Side-chain replacements in a nanobody against a guanylate cyclase domain-containing protein

The target is a guanylate cyclase domain-containing protein from Poribacteria bacterium.

Target sequence: MKVILLSIDVHKFNLFAQQQSNSETKNFLIGYYKNIKNELPNDTWSVVKTIGDCVLLKCEAVLTPEQELVIKDLYWRISKKYTVAFNYRECEIELAAISIASYYCNDVFGKDVCNLFLKDENTFSLG

Starting nanobody, numbered sequentially along the chain: QVQLQESGGGSVQAGGSLRLSCVASGSTYPIAITDWYRQAPGKQRELVAGILSNGFTGYGDFVKGRFTISRDNAKNTVYLQMDSLKPEDTAVYYCAAELQLGVIVSPPYWGHGTQVTVSS

This is the structural model for those sequences.
């Protein structure tokens, strides 16, 4: 299926985490995840997964100038509270719910997803 | 800590233009965002526009292309160009700065405000 993938990362998160307790880092991440979830533009956007400070979102739409305005508005809203970088790309994906031992996770896969994470392109960044 | 000085407010006829200026000084943290907010009597303060240190801009929904925020780094000044002004734009306009505090951005530090009055 064709979607927009958007990764959101916190600037200097590793430095912050090294200077905080694990409980303080957890509380930061919970607040951060909640703020991103609350700012989602509509129900076509959803959280795929998180990896620490990296939040991966998908939108079931083609990448149009109108959708880029939506992404820019989201960047603005999140940037009012967090120093973040956004990376996004239109991707062909397969969705999976994966069980590994007693651990359950959701993920996306496909060569376009790899290109999102292999390219060193930050569309919107304060750092 | 950070001090913000607005200027450029005043009275203008509908359809006219004004340019607001905001000069920031005295900050010990990098400024992440400079904003313009406005507040009309009896209404909540609302975001007009903002500019991030990387040059990215955002606008309140009501702006609809009539206002433009910009930054002159040499003068450490942020501008709000307001065109096609309407009586509904009458308000006190506030400059605000949000500071980069590492992984978070501070709440806004506020300027004193400048009055904009648009007559029909």
């Amino acid at each position: 299926m064709k979607v927009i993938l958007l990764s959101i990362d916190v600037h200097k998160f590793n430095l912050f985490a090294q200077q905080q307790s694990n409980s303080e880092t957890k509380n930061f991440l919970i607040g951060y995840y909640k703020n991103i979830k609350n700012e989602l533009p509509n129900d076509t956007w959803s959280v795929v997964k998180t990896i620490g400070d990296c939040v991966l979102l998908k939108c079931e739409a083609v990448l149009t100038p109108e959708q880029e305005l939506v992404i820019k508005d989201l960047y603005w809203r999140i940037s009012k509270k967090y120093t973040v970088a956004f990376n996004y790309r239109e991707c062909e994906i397969e969705l999976a719910a994966i069980s590994i031992a007693s651990y359950y996770c959701n993920d996306v896969f496909g060569k376009d997803v790899c290109n999102l994470f292999l390219k060193d392109e930050n569309t919107f960044s304060l750092g | 800590q950070v001090q913000l000085q607005e200027s450029g407010g005043g009275s203008v006829q509908a359809g006219g233009s004004l340019r607001l200026s905001c000069v920031a000084s005295g900050s010990t943290y990098p400024i992440a965002i400079t904003d313009w907010y406005r507040q009309a009597p009896g209404k909540q303060r609302e975001l007009v526009a903002g500019i991030l240190s990387n040059g990215f801009t955002g606008y309140g929904d009501f702006v609809k292309g009539r206002f433009t925020i910009s930054r002159d780094n040499a003068k450490n000044t942020v501008y709000l160009q307001m065109d096609s002004l309407k009586p509904e734009d009458t308000a006190v306009y506030y400059c605000a700065a949000e500071l980069q505090l590492g992984v978070i951005v501070s709440p806004p530090y506020w300027g004193h405000g400048t009055q904009v009055t648009v007559s029909s």

All structures and binding effects described here are computed predictions rather than measurements.

What does I33Y, in CDR1 of the starting nanobody, do?

Result: It is predicted to weaken binding greatly. The binder's Ile33 rests against Trp76 and Lys80 on a target helix, whereas the tyrosine mutant cannot be placed reliably. The ring may be too large for this space. The starting design remains the template, the best design so far and the basis for the next mutant.

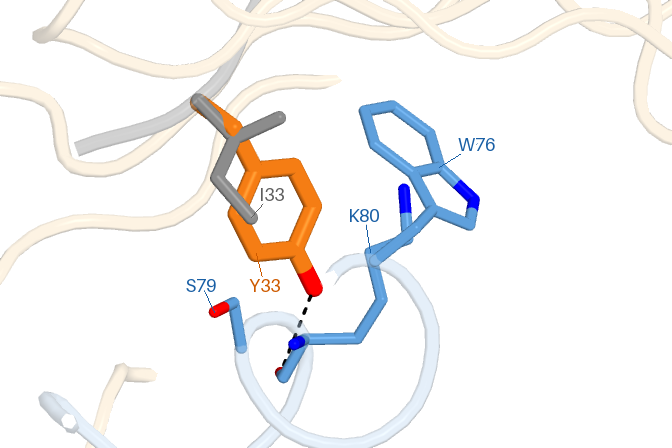
I33Y beside target Trp76, Ser79 and Lys80, with the old side chain gray, the new one orange and target residues blue. Here and below, any dashes link polar atoms that lie close in one sampled model; the text follows the consensus of the predictions, so the two can differ.

What happens with G50W in CDR2 together with E98D and S106Q in CDR3?

Result: The mutant comes out far behind in the prediction. In the template, Glu98 forms a salt bridge with target Lys80, while Gly50 and Ser106 only graze target Trp76 and Lys80, respectively. The mutant has no dependable binding geometry. Tryptophan could crowd the helix, but the three effects cannot be separated.

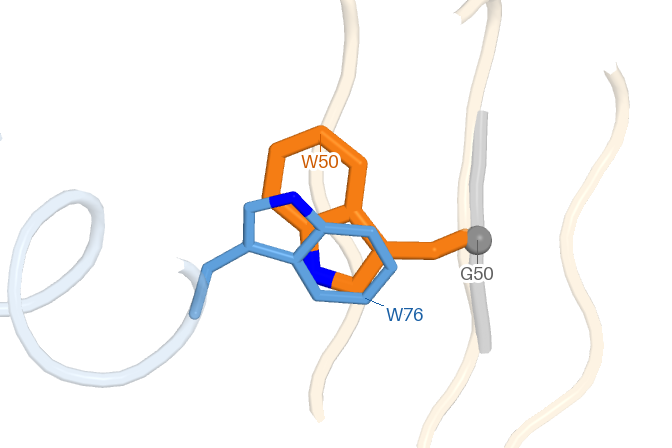
G50W near target Trp76, overlaid on the template's pose.

How do I33E, N54W and S106Q fare together?

Result: They are predicted to be very damaging, and the mutant's placement is uncertain. Glutamate puts a charge where Ile33 offered a nonpolar surface. In CDR2, tryptophan replaces Asn54, which hydrogen-bonds to target Tyr75 and the Ser125 backbone and lies against Leu126. Either change, or Gln106, could be responsible.

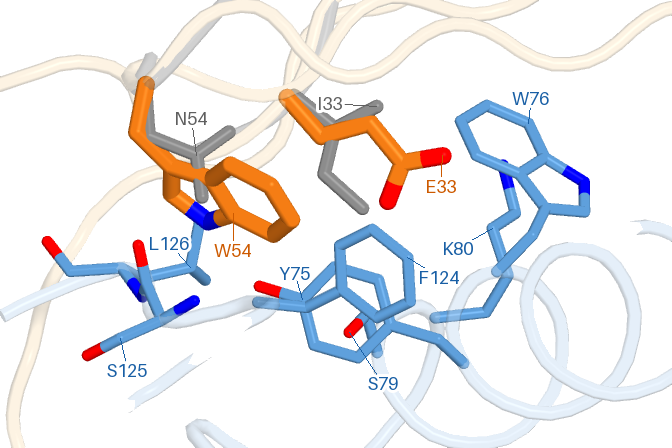
N54W and I33E overlaid on the template's pose, near target Tyr75, Trp76, Lys80 and Ser125.

What is the effect of N54F?

Result: Binding is predicted to weaken sharply, with no trustworthy arrangement of the complex. Phenylalanine cannot make the side-chain hydrogen bonds of Asn54, so this site beside target Tyr75 seems to suit a small polar group better than a ring.

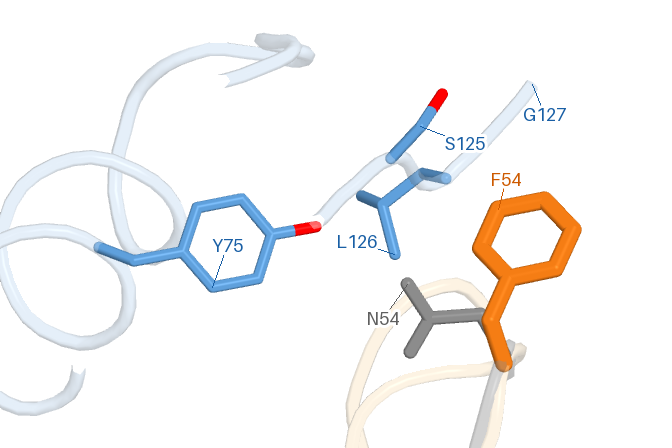
N54F overlaid on the template's pose, near target Tyr75, Ser125 and Leu126.

And S106N, in CDR3?

Result: This replacement is predicted to impair binding severely, and the model finds no convincing fit. Ser106 only brushes target Lys80, so its contacts do not explain the loss. An effect on the shape of CDR3 is possible.

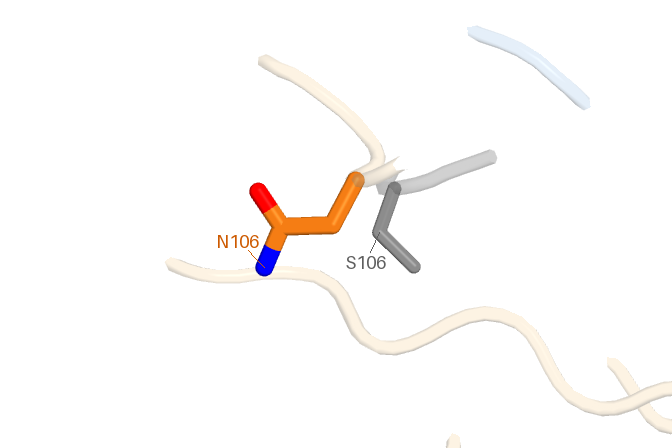
S106N, with no target residue close enough to be drawn.

What does G58K do in CDR2?

Result: It is predicted to strengthen binding. Gly58 hardly reaches target Trp76, but lysine lays its hydrocarbon stem against that ring and forms a salt bridge with target Asp73. These gains apparently outweigh the contacts that binder Leu47 and Phe56 lose with Trp76. This mutant becomes the template.

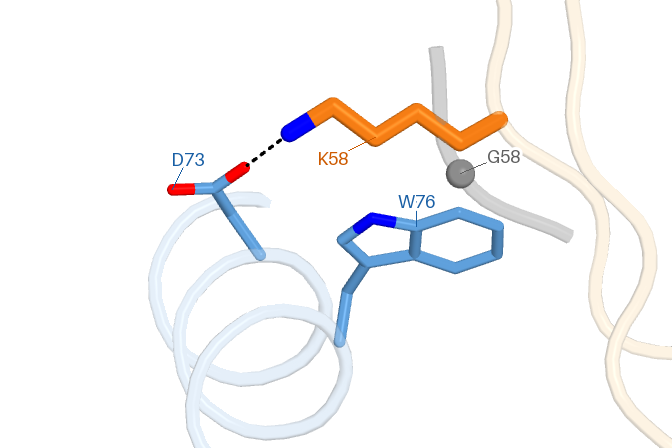
G58K with target Asp73 and Trp76.

What follows from D35Y in CDR1 with Q100S and V105E in CDR3?

Result: The combination is predicted to be highly damaging and leaves the binding mode unresolved. Tyrosine cannot reproduce the salt bridge from Asp35 to target Lys80. Serine shortens a side chain that touched target Thr83, and glutamate replaces a valine nestled against target Lys80, Lys81 and Tyr82. Each is a plausible cost.

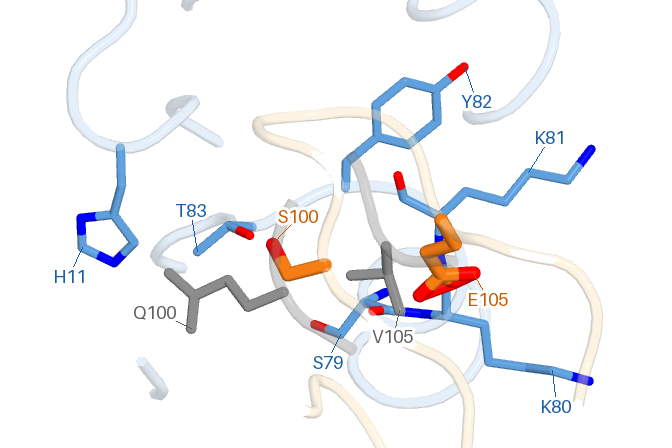
V105E and Q100S near target Lys80, Lys81, Tyr82 and Thr83.

How does the charge reversal E98R fare?

Result: It comes out ahead in the prediction and is carried into the template. Glu98 made a salt bridge with target Lys80, whereas arginine lies against that lysine and brings a like charge close. Binder Leu52 also loses contact with target Leu126, and Asn54 with Ser125. The contacts do not explain the gain, although binder Asp35 may temper the repulsion by still pairing with Lys80.

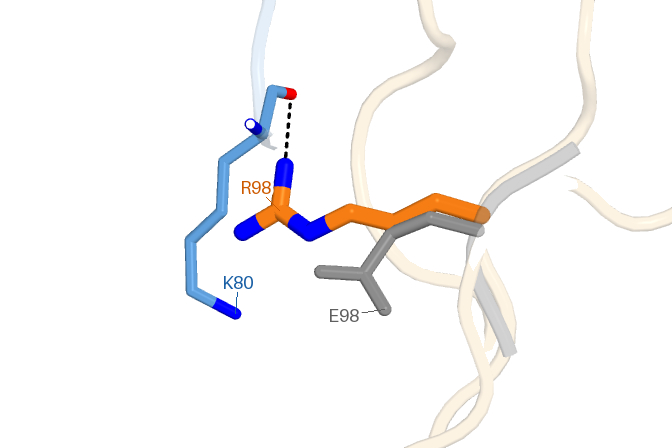
E98R beside target Lys80.

What about I33V and D35E in CDR1 with I104T in CDR3?

Result: Together they are predicted to improve binding, and all three enter the template. Each keeps its predecessor's partners on the target. Val33 meets Trp76 and Lys80, Glu35 touches Trp76 and forms the salt bridge with Lys80, and Thr104 sits against Phe28 and Tyr82. Binder Leu52 gains a contact with target Ser79. Two smaller side chains and a longer acid may let the surfaces settle together, but none can be credited individually.

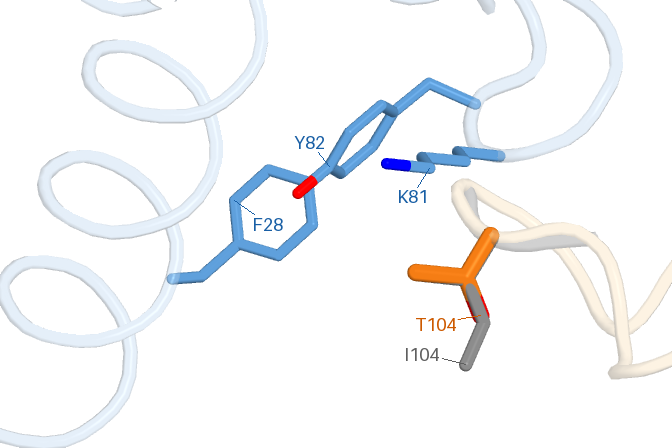
I104T with target Phe28, Lys81 and Tyr82.

What do E35G, N54Q and K58N do together?

Result: They are predicted to weaken binding. Gly35 has no lasting target contact, so the salt bridge to Lys80 disappears. Asn58 still touches target Trp76 but loses the bridge to Asp73, and Gln54 only skims Tyr75 where asparagine made a hydrogen bond. Binder Leu47 regains Trp76, which apparently does not offset these polar losses. The template stands.

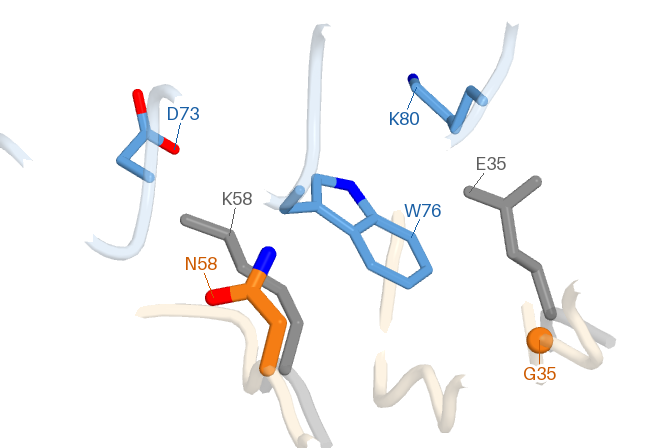
K58N and E35G with target Asp73, Trp76 and Lys80.

What is the effect of V105D?

Result: It is predicted to impair binding heavily. Like valine, aspartate touches target Lys80 and Lys81 and keeps the backbone hydrogen bond with Lys81. However, it loses the contact with Tyr82 and forms no salt bridge to either lysine. The site probably needs a nonpolar side chain despite the positive charges nearby.

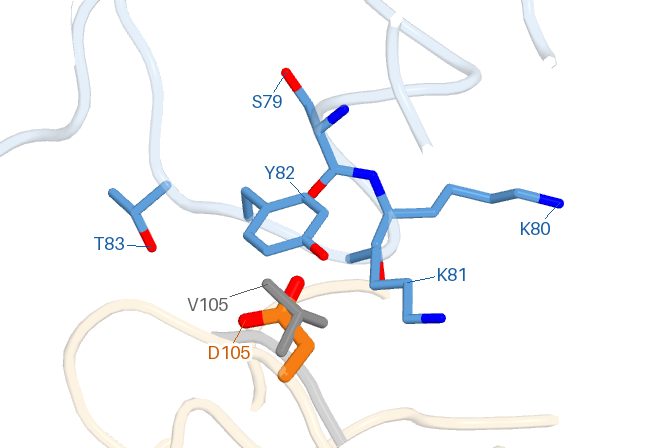
V105D with target Lys80, Lys81 and Tyr82.

How do G50T and I51N in CDR2 combine with R98K?

Result: This mutant falls far behind the template in the prediction. Thr50 presses on target Trp76, while Asn51 loses isoleucine's faint contact with it. Lys98 hydrogen-bonds to the backbone of target Lys80 in place of arginine's contact, and binder Leu52 leaves target Ser79. Crowding at position 50 or disturbed folding around position 51 could contribute, but neither is isolated.

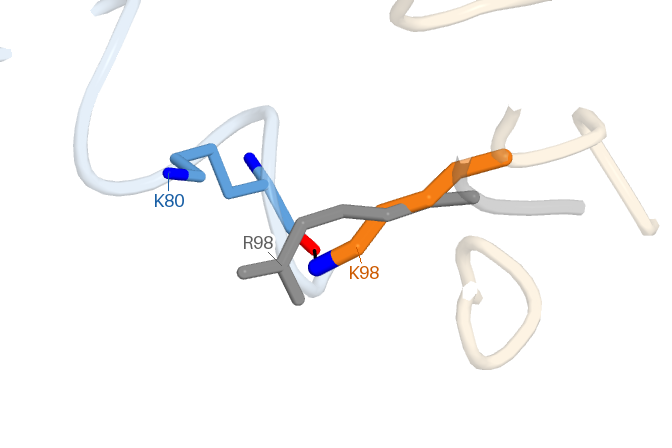
R98K beside target Lys80.

What happens with E35I, I51L and F56Y?

Result: The set is predicted to be damaging. Ile35 retains target Trp76 but cannot form the salt bridge with Lys80, and Leu51 makes no steady target contact. In CDR2, Tyr56 stays against target Tyr75 and Trp76 and trades packing with Lys72 for a hydrogen bond to its backbone. Binder Arg98 no longer holds its charge near Lys80. The missing salt bridge is a likely cost, though not tested alone.

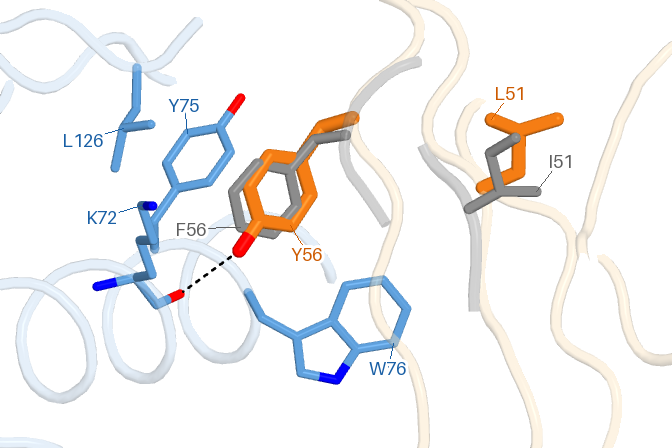
F56Y and I51L with target Lys72, Tyr75, Trp76 and Leu126.

What does S106T do?

Result: It is predicted to be tolerated, with little change either way, and the template keeps serine. Both residues only graze target Lys80. Given the earlier asparagine result, a small hydroxyl-bearing side chain may be what suits this position.

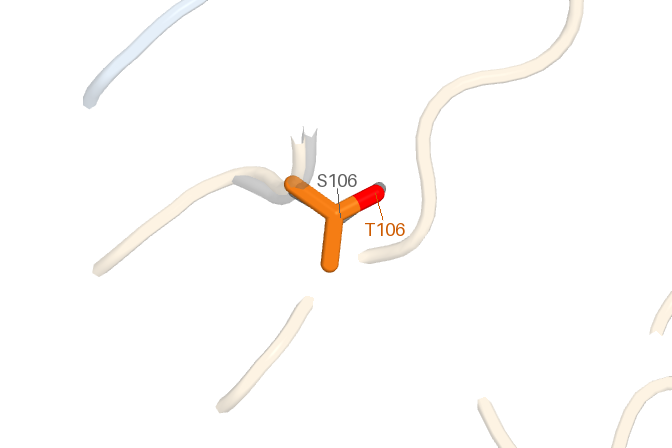
S106T, with no target residue near enough to be shown.

How does G50I fare?

Result: A large loss of binding is predicted. Isoleucine makes fuller contact with target Trp76 than glycine did, and binder Leu47 also reaches that ring. But binder Val33 and Glu35 lose Trp76, and the salt bridge from Glu35 to Lys80 breaks. Added bulk seems to push the helix away from CDR1, consistent with the poor predictions for the mutants containing Trp50 or Thr50.

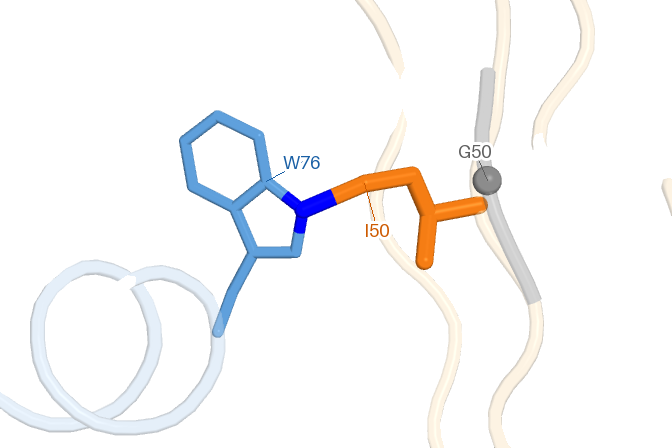
G50I beside target Trp76.

The best design carries I33V, D35E, G58K, E98R and I104T. It comes out far ahead of the starting nanobody in the prediction, with a confidently modelled interface.

Final sequence: QVQLQESGGGSVQAGGSLRLSCVASGSTYPIAVTEWYRQAPGKQRELVAGILSNGFTKYGDFVKGRFTISRDNAKNTVYLQMDSLKPEDTAVYYCAARLQLGVTVSPPYWGHGTQVTVSS

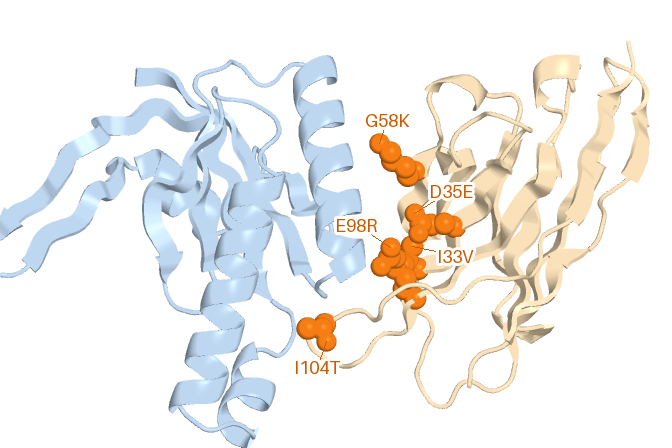
The final complex, with the target pale blue, the binder pale orange and side chains that differ from the start as orange spheres.

What does this target want from a binder? The predictions favor a close fit to its helix from Lys72 to Lys81, centered on Trp76 and Lys80. On the binder, that means a compact aliphatic residue at 33, an acid at 35 to pair with Lys80, and lysine at 58 to reach Asp73. Leu52 and Phe56 cover Tyr75 and Trp76, while Asn54 hydrogen-bonds to Tyr75. Arginine is favored over glutamate at 98, for reasons that remain unclear.

In CDR3, the modelled interface uses backbone hydrogen bonds from Gly102 and Val103 to target Thr83, and from Val105 to Lys81. Val103 supplies nonpolar contact with target Val10, Phe16 and Phe28, while Thr104 meets Phe28 and Tyr82. The predictions favor keeping valine at 105, glycine at 50 and serine or threonine at 106. They argue against aromatic rings at 33 and 54, added bulk at 50, an acid at 105 and asparagine at 106.